# Fitting a nanobody to a helix-and-loop site on a DUF559 protein

The site on this Caulobacteraceae DUF559 domain-containing protein posed a mixed chemical problem: greasy helical side chains lay beside an arginine and an aspartate-bearing loop. A nanobody had to cover the grease without stranding either charge.

Target: MENTSDTVRNRAKRLRRTMGLSERRLWRLLRANQLDGLHFRRQHPLGPFFLDFYCHAARLVVEVDGGAHSIPGRSEQDRKRDQWLDERGVSTLRLPDHLVENDINGALFEIRRAITTRLGTTEQP

Starting nanobody: QVQLVESGGGLVQAGGSLRLACIASGRTQYIWYMAWFRQAPGKEREFVAAISMLLGRTYYGESVKGRFTISRDNAKNTVYLQMNRLKPEDTAVYFCAARLSVGIILSDPEDYDFWGQGTQVTVSS

In silico complex, binder last:
């Protein structure tokens, strides 16, 4: 009972995290190709994972991290997930929840930097 | 908190060329688009060209397409407008503008947050 309930509860916690205020605010700016025509998908499935916001053109995942340290083993799971993705050419950018909530322009700046790194230099003519 | 300074305006004969420059300073890391607008006496500001700071994509007004080229030098926080085959109807004050918001439609001056002082371009016949 409790083991099965914990498994279902963990899936429900992940689903509830995808509906957080920070994630919705960020999505409103990423959707509909608003970042220079780049397409982001929300909750993109890849292998055993669902990626918060995925841009295929840049092979970039953007994740909003809302207090991961409160769950035992979460940092190690993130490291293994990031490595699995990295081995497949996909880079992960984690944004703190408070950055998205309190400084959305700062969050967009970090996304811009990550995209620039993935696609090349901004100095190209 | 962004300052824009235009240069390169002047008097030129029809068929000639000019190169405008716009140097940005201050919180330039948050600029998503830089643009040129122009305003002839008694007319509303007209969109001339824009460039994205992320991918360097360029956008042009119909009246200048094929004659004007917008470019950037991110290391110098500078955007240029190369104006070729100038016509008397290109006579106007040219304004540099900076936009801190993402989006798809770049031709509306109300979406730009910071403006330069303008530089006069006069094309004589």
């Amino acid at each position: 009972m409790e083991n099965t309930s914990d498994t279902v509860r963990n899936r429900a916690k992940r689903l509830r995290r995808t509906m957080g205020l920070s994630e919705r605010r960020l999505w409103r700016l990423l959707r509909a190709n608003q970042l220079d025509g780049l397409h982001f998908r929300r909750q993109h499935p890849l292998g055993p994972f669902f990626l918060d916001f995925y841009c295929h053109a840049a092979r970039l995942v953007v994740e909003v991290d809302g207090g991961a340290h409160s769950i035992p083993g979460r940092s190690e799971q993130d490291r293994k997930r990031d490595q699995w993705l990295d081995e497949r050419g996909v880079s992960t950018l984690r944004l703190p929840d408070h950055l998205v909530e309190n400084d959305i322009n700062g969050a967009l700046f970090e996304i811009r930097r990550a995209i620039t790194t993935r696609l090349g230099t901004t100095e190209q003519p | 908190q962004v300052q824009l300074v235009e240069s390169g305006g002047g008097l030129v004969q029809a068929g000639g060329s000019l190169r405008l420059a716009c140097i940005a300073s201050g919180r330039t890391q948050y600029i998503w688009y830089m643009a040129w607008f122009r305003q002839a006496p008694g007319k509303e500001r007209e969109f001339v060209a824009a460039i994205s700071m992320l991918l360097g994509r360029t956008y042009y007004g119909e009246s200048v397409k094929g004659r004007f080229t917008i470019s950037r030098d991110n290391a110098k926080n500078t955007v240029y407008l190369q104006m070729n085959r100038l016509k008397p109807e290109d006579t106007a004050v040219y304004f540099c503008a900076a936009r801190l918001s993402v989006g798809i439609i770049l031709s509306d001056p109300e979406d730009y947050d910071f403006w330069g002082q303008g530089t006069q371009v006069t094309v004589s016949s």

Every structure and effect on binding here was computed rather than measured. Each round modified the reference, the best design so far. Numbering is sequential along each chain. Substituted residues are always the binder's, and the residues they touch are the target's.

## Round 1

Tyrosine 30 to glycine, leucine 54 to valine and isoleucine 104 to phenylalanine came first. Tyr30 had rested on Asn105 and Phe109, Leu54 on Asp36, Arg112 and Ile115, and Ile104 had grazed Ala32 and Asn33. We'd expect far weaker binding than the reference's. No reliable pose emerged, perhaps because two packing side chains shrank together.

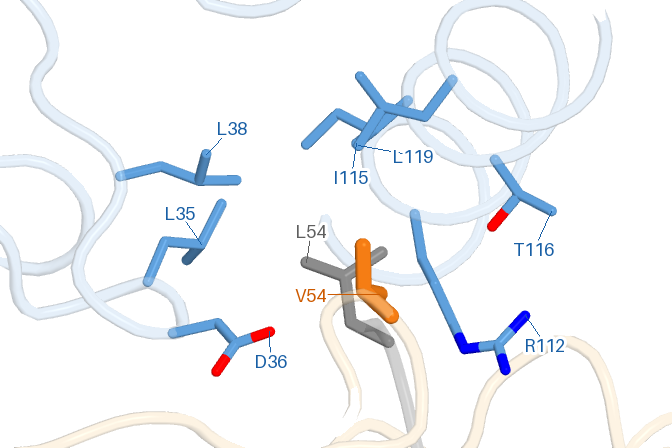
Leucine 54 to valine near Asp36, Arg112 and Ile115, with the old side chain gray, the new orange and target residues blue. Throughout, dashed lines are the polar contacts of just the one model drawn; the text follows the consensus of the predictions, so the two can differ.

## Round 2

Serine 52 to histidine, arginine 57 to tyrosine and glycine 103 to asparagine altered three hydrogen-bonding residues. The first two had bonded to Asp36, and Gly103 to Gln34, backbone to backbone. Predicted affinity declined steeply. Placement was uncertain, but bulkier residues may have crowded the target's loop.

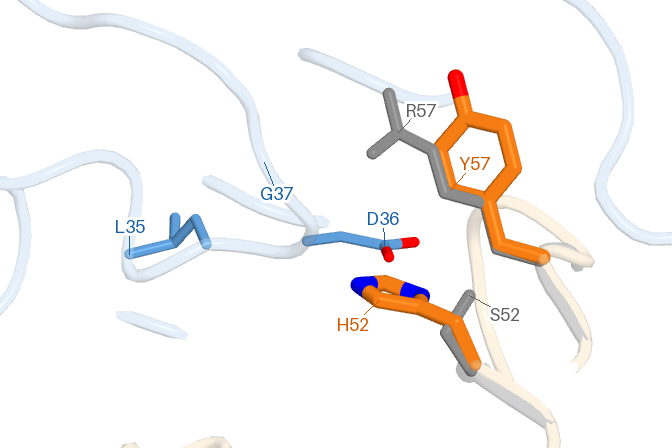
Arginine 57 to tyrosine and serine 52 to histidine, overlaid on the earlier pose beside Leu35, Asp36 and Gly37.

## Round 3

Methionine 53 to glycine removed a faint contact with Arg112, while arginine 57 to lysine changed a partner of Asp36's backbone. The variant ranked about equally for predicted binding and was not kept. Lys57 preserved that bond, plausibly as another long, basic donor. The binder's backbone gained bonds from Gly53 to Arg112 and Leu54 to Asp36, but lost one from Gln29 to Arg112.

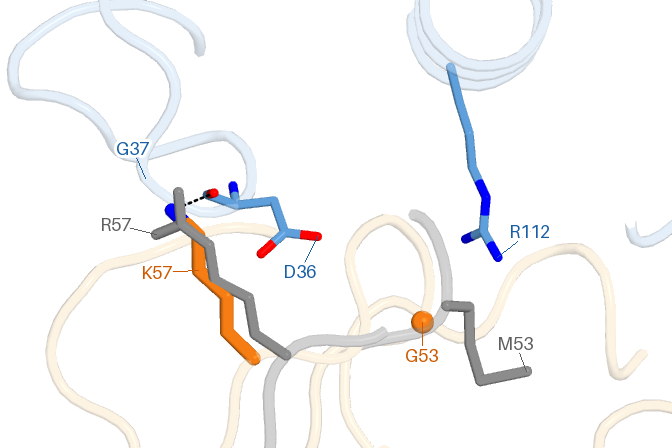
Arginine 57 to lysine and methionine 53 to glycine, with Asp36, Gly37 and Arg112.

## Round 4

Tyrosine 30 to aspartate, tyrosine 33 to asparagine, leucine 54 to arginine and valine 102 to aspartate came together. Tyr30 and Leu54 had packed on the helices, Tyr33 had brushed Gln34 and Asp36, and Val102 had lain against Leu29, Gln34 and Leu35. Modelled affinity plunged, leaving no dependable pose. Charging three packing positions probably made them costly to bury.

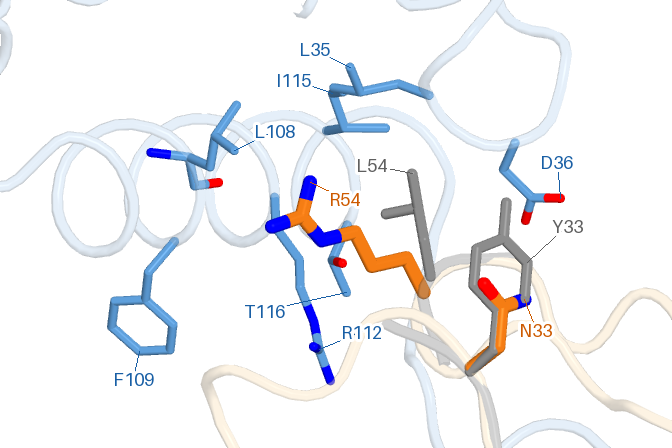
Leucine 54 to arginine and tyrosine 33 to asparagine, overlaid on the earlier pose near Asp36, Arg112 and Ile115.

## Round 5

Tyrosine 30 to isoleucine and isoleucine 31 to tyrosine altered contacts with Phe109 and Arg112, respectively. Leucine 55 to glutamate and tyrosine 59 to histidine changed two partners of Asp36, with Leu55 also covering Leu38. The variant was predicted to be a badly compromised binder. Its pose was unresolved, though a carboxylate between Asp36 and Leu38 seemed a poor match.

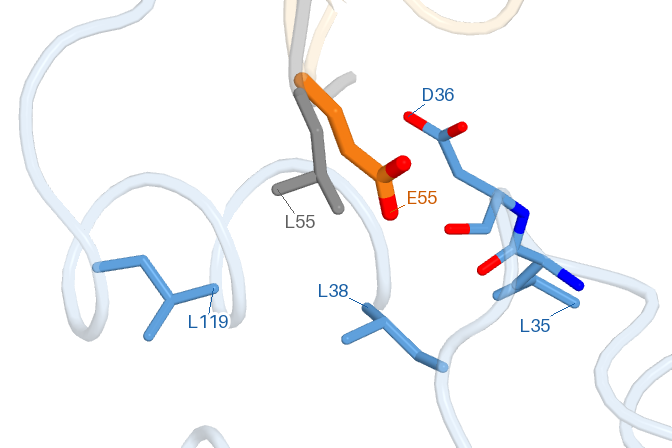
Leucine 55 to glutamate, overlaid on the earlier pose among Leu35, Asp36, Leu38 and Leu119.

## Round 6

Tyrosine 33 to phenylalanine and serine 52 to threonine followed. Tyr33 had skimmed Gln34 and Asp36, and Ser52 had hydrogen-bonded to Asp36. The pair made predicted binding stronger, giving a new reference. Thr52 kept the bond and added packing on Asp36, presumably through its methyl, while Phe33 only grazed Gln34. The binder's Arg57 also gained a salt bridge to Asp36. Neither substitution could be credited alone.

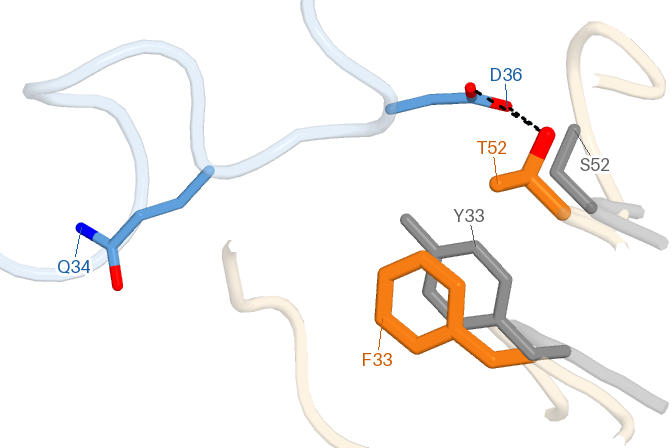
Serine 52 to threonine and tyrosine 33 to phenylalanine, beside Gln34 and Asp36.

## Round 7

Methionine 53 to glycine returned with glycine 56 to leucine and glycine 103 to serine. Met53 and Gly56 had lightly touched Asp36, Met53 also Arg112, and Gly103 had bonded to Gln34. We'd expect binding far below the reference's. No convincing pose formed. Since Gly53 had been tolerated earlier, suspicion fell on losing the two glycines, which can permit tight turns.

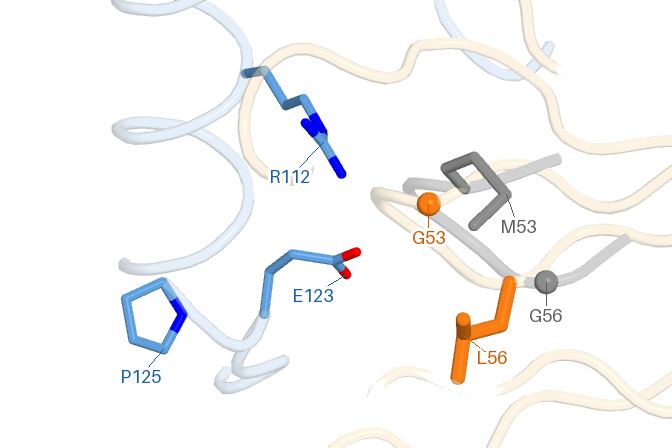
Glycine 56 to leucine and methionine 53 to glycine, with Arg112, Glu123 and Pro125.

## Round 8

Methionine 53 to leucine, leucine 55 to lysine and glycine 103 to proline changed a marginal contact, the packing on Asp36 and Leu38, and the bond to Gln34, respectively. Computed affinity declined sharply, without a settled pose. Lysine may have suited Leu38 poorly, and proline could have distorted CDR3.

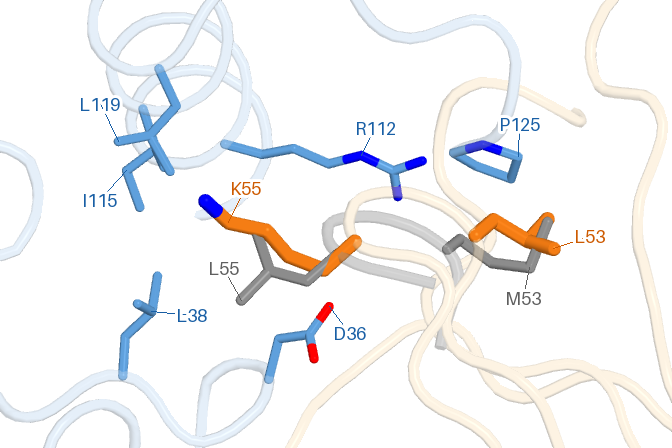
Leucine 55 to lysine and methionine 53 to leucine, overlaid on the earlier pose near Asp36, Leu38 and Arg112.

## Round 9

Tyrosine 30 to arginine, threonine 52 to glycine, leucine 54 to isoleucine and isoleucine 104 to proline came next. Tyr30 had covered Asn105 and Phe109, Thr52 and Leu54 had bonded to Asp36, Leu54 had also touched Ile115, and Ile104 had packed on Ala32 and Gln34. This variant ranked higher for predicted binding and became the reference.

Arg30 retained Phe109, Ile54 packed on Asp36 and Arg112, and Gly52 and Pro104 made only glancing contacts. The binder's Arg57 lost its salt bridge and earlier hydrogen bond, and Gly103 its bond to Gln34. However, its Trp32 gained a bond to Leu108's backbone, Phe33 packed on Asp36, and Met53's backbone bonded to that aspartate. Removing the side chain at 52 may have let CDR2 close around Asp36, though nothing isolated this.

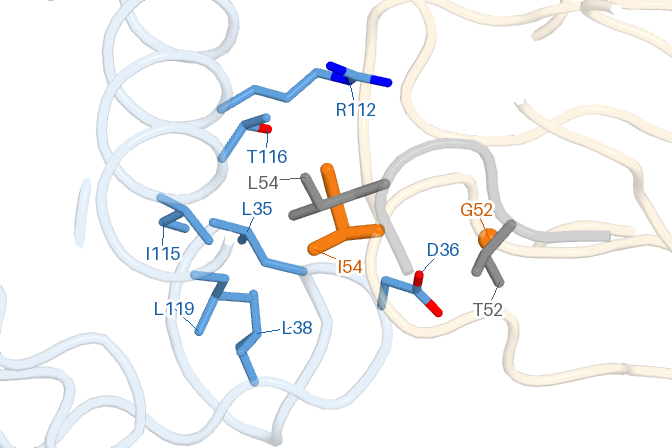
Leucine 54 to isoleucine and threonine 52 to glycine, near Asp36, Arg112 and Ile115.

## Round 10

Glutamine 29 to glutamate, methionine 53 to tryptophan and leucine 100 to valine were combined. Gln29 had engaged Phe109 and Arg112, Met53 had bonded to Asp36, and Leu100 had brushed Asn105 and Leu108. Predicted affinity fell, and the reference stood. Glu29 and Trp53 kept their predecessors' contacts and Val100 packed on Asn105, so the contacts did not explain the loss.

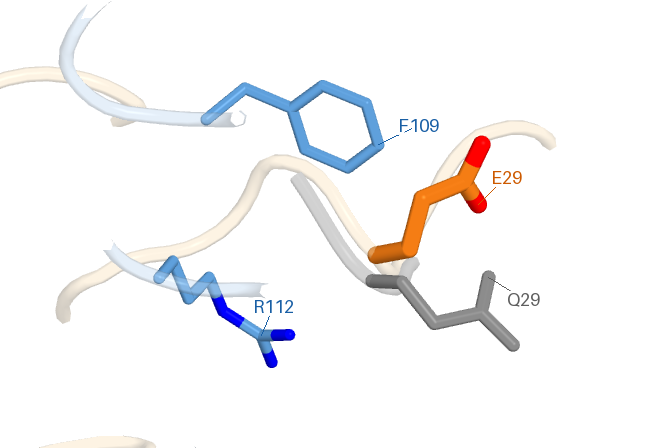
Glutamine 29 to glutamate, beside Phe109 and Arg112.

## Round 11

Isoleucine 31 to asparagine and glycine 103 to tyrosine changed a backbone partner of Arg112 and a slight contact with Gln34. The variant modelled as a much poorer binder, with no trustworthy pose. Ile31's side chain may have braced CDR1, or position 103 may have needed glycine's flexibility.

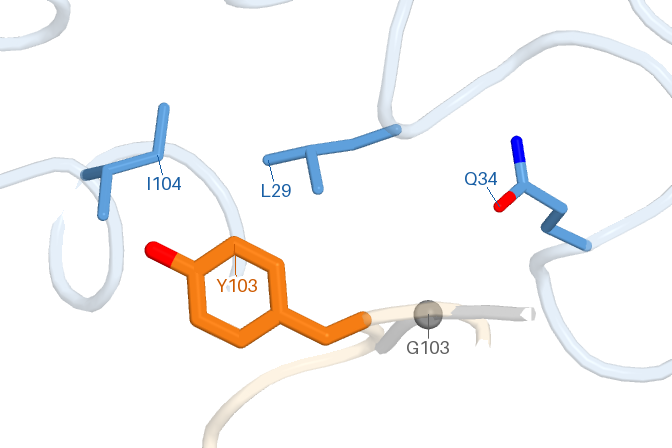
Glycine 103 to tyrosine, near the target's Leu29, Gln34 and Ile104.

## Round 12

Phenylalanine 33 to aspartate, glycine 52 to leucine and glycine 56 to aspartate altered residues that had packed on, grazed and bonded to Asp36, respectively. Leucine 100 to phenylalanine changed a light contact with Asn105 and Leu108. Together they made predicted binding far weaker. The pose was indeterminate, but two new carboxylates could well have repelled Asp36.

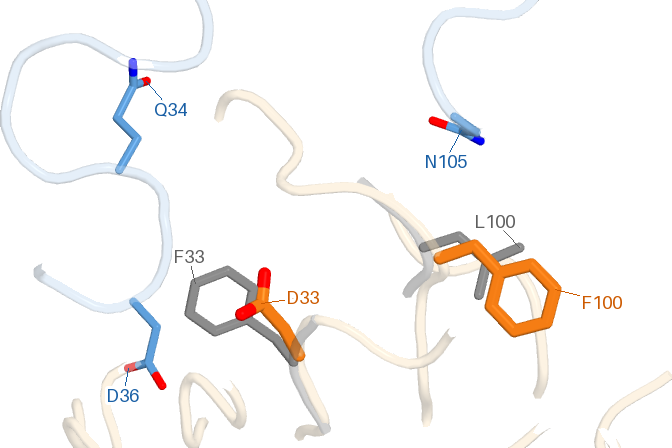
Phenylalanine 33 to aspartate and leucine 100 to phenylalanine, overlaid on the earlier pose with Gln34, Asp36 and Asn105.

## Round 13

Glutamine 29 to tryptophan, leucine 55 to histidine, arginine 57 to histidine and proline 104 to serine followed. Gln29 had lain on Phe109, Leu55 and Arg57 had held Asp36 and Gly37, Leu55 also Leu38, and Pro104 had skimmed Gln34. We'd expect much weaker binding than the reference's. No firm pose remained; the histidines possibly fitted the target's loop poorly.

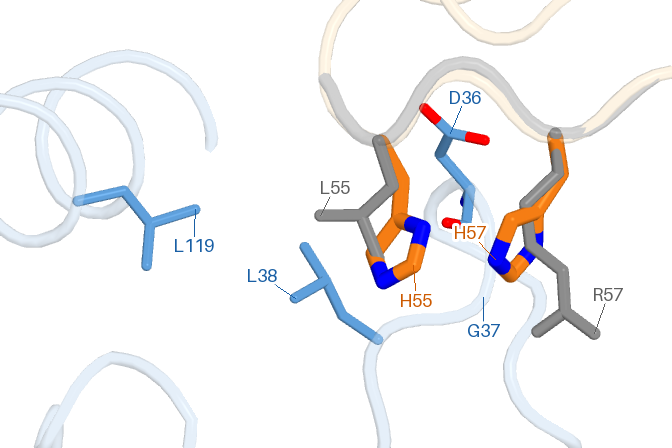
Leucine 55 and arginine 57 to histidine, overlaid on the earlier pose along Asp36, Gly37 and Leu38.

## Round 14

Glutamine 29 to glutamate and leucine 100 to phenylalanine reappeared, with isoleucine 105 to threonine. Gln29 had engaged Phe109 and Arg112, Leu100 had grazed Asn105 and Leu108, and Ile105 had lacked a lasting contact. Predicted affinity improved, making this the reference. Glu29 kept the same contacts, Phe100 packed on Asn105, and Thr105 made no stable contact. Added packing or an acid near Arg112 may have helped, but both substitutions had also appeared in losing combinations.

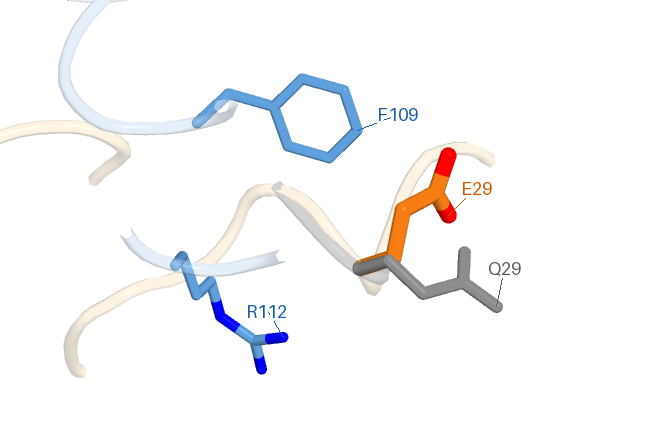
Glutamine 29 to glutamate, with Phe109 and Arg112.

## Round 15

Threonine 28 to tryptophan, arginine 30 to threonine, isoleucine 31 to tyrosine and glycine 52 to serine were combined. Thr28 had brushed Arg112, Arg30 had packed on Phe109, Ile31 had bonded to Arg112, and Gly52 had grazed Asp36. The variant ranked far lower for predicted binding and lacked a credible pose. Serine had served at 52 initially, so the remodelled CDR1 seemed the likelier cause.

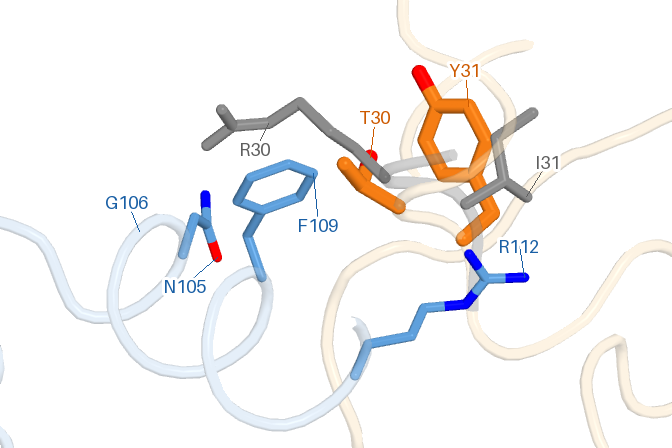
Arginine 30 to threonine and isoleucine 31 to tyrosine, near Asn105, Phe109 and Arg112.

## What the target wants

The best design came from round 14 and carried forward the gains of rounds 6 and 9. It was confidently posed and predicted to bind far better than the start.

Final nanobody: QVQLVESGGGLVQAGGSLRLACIASGRTERIWFMAWFRQAPGKEREFVAAIGMILGRTYYGESVKGRFTISRDNAKNTVYLQMNRLKPEDTAVYFCAARFSVGPTLSDPEDYDFWGQGTQVTVSS

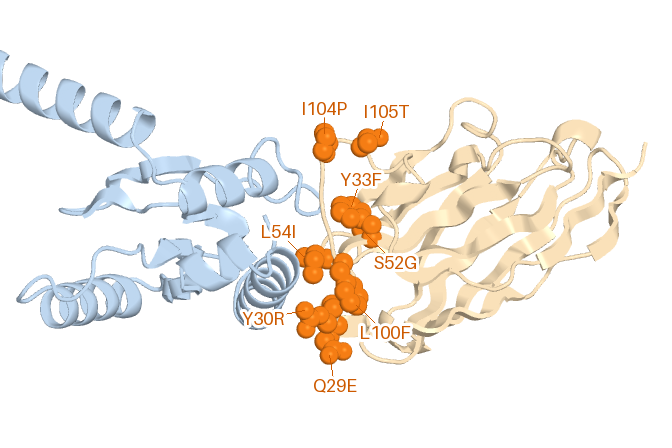
The final complex, with the target pale blue, the binder pale orange and side chains differing from the start as orange spheres.

The predictions favored surrounding the target's Asp36 with backbone hydrogen bonds from binder residues 53 to 57, with phenylalanine alongside at 33. They favored a small residue at 52, glycine at 56, leucine or isoleucine at 54, and leucine at 55 against the target's Leu38.

On the target's helices, the binder's backbone at 29 and 31 held Arg112, while a large side chain at 30, tyrosine or arginine, covered Phe109. Its Trp32 and Val102 supplied hydrophobic packing on Leu35 and Leu108, and its Phe100 met Asn105.

The predictions argued against acids near the target's Asp36, charge at binder positions 54, 55 or 102, and replacing its Ile31, Gly56 or Gly103. Those changes always came in combinations, so each warning remained an inference.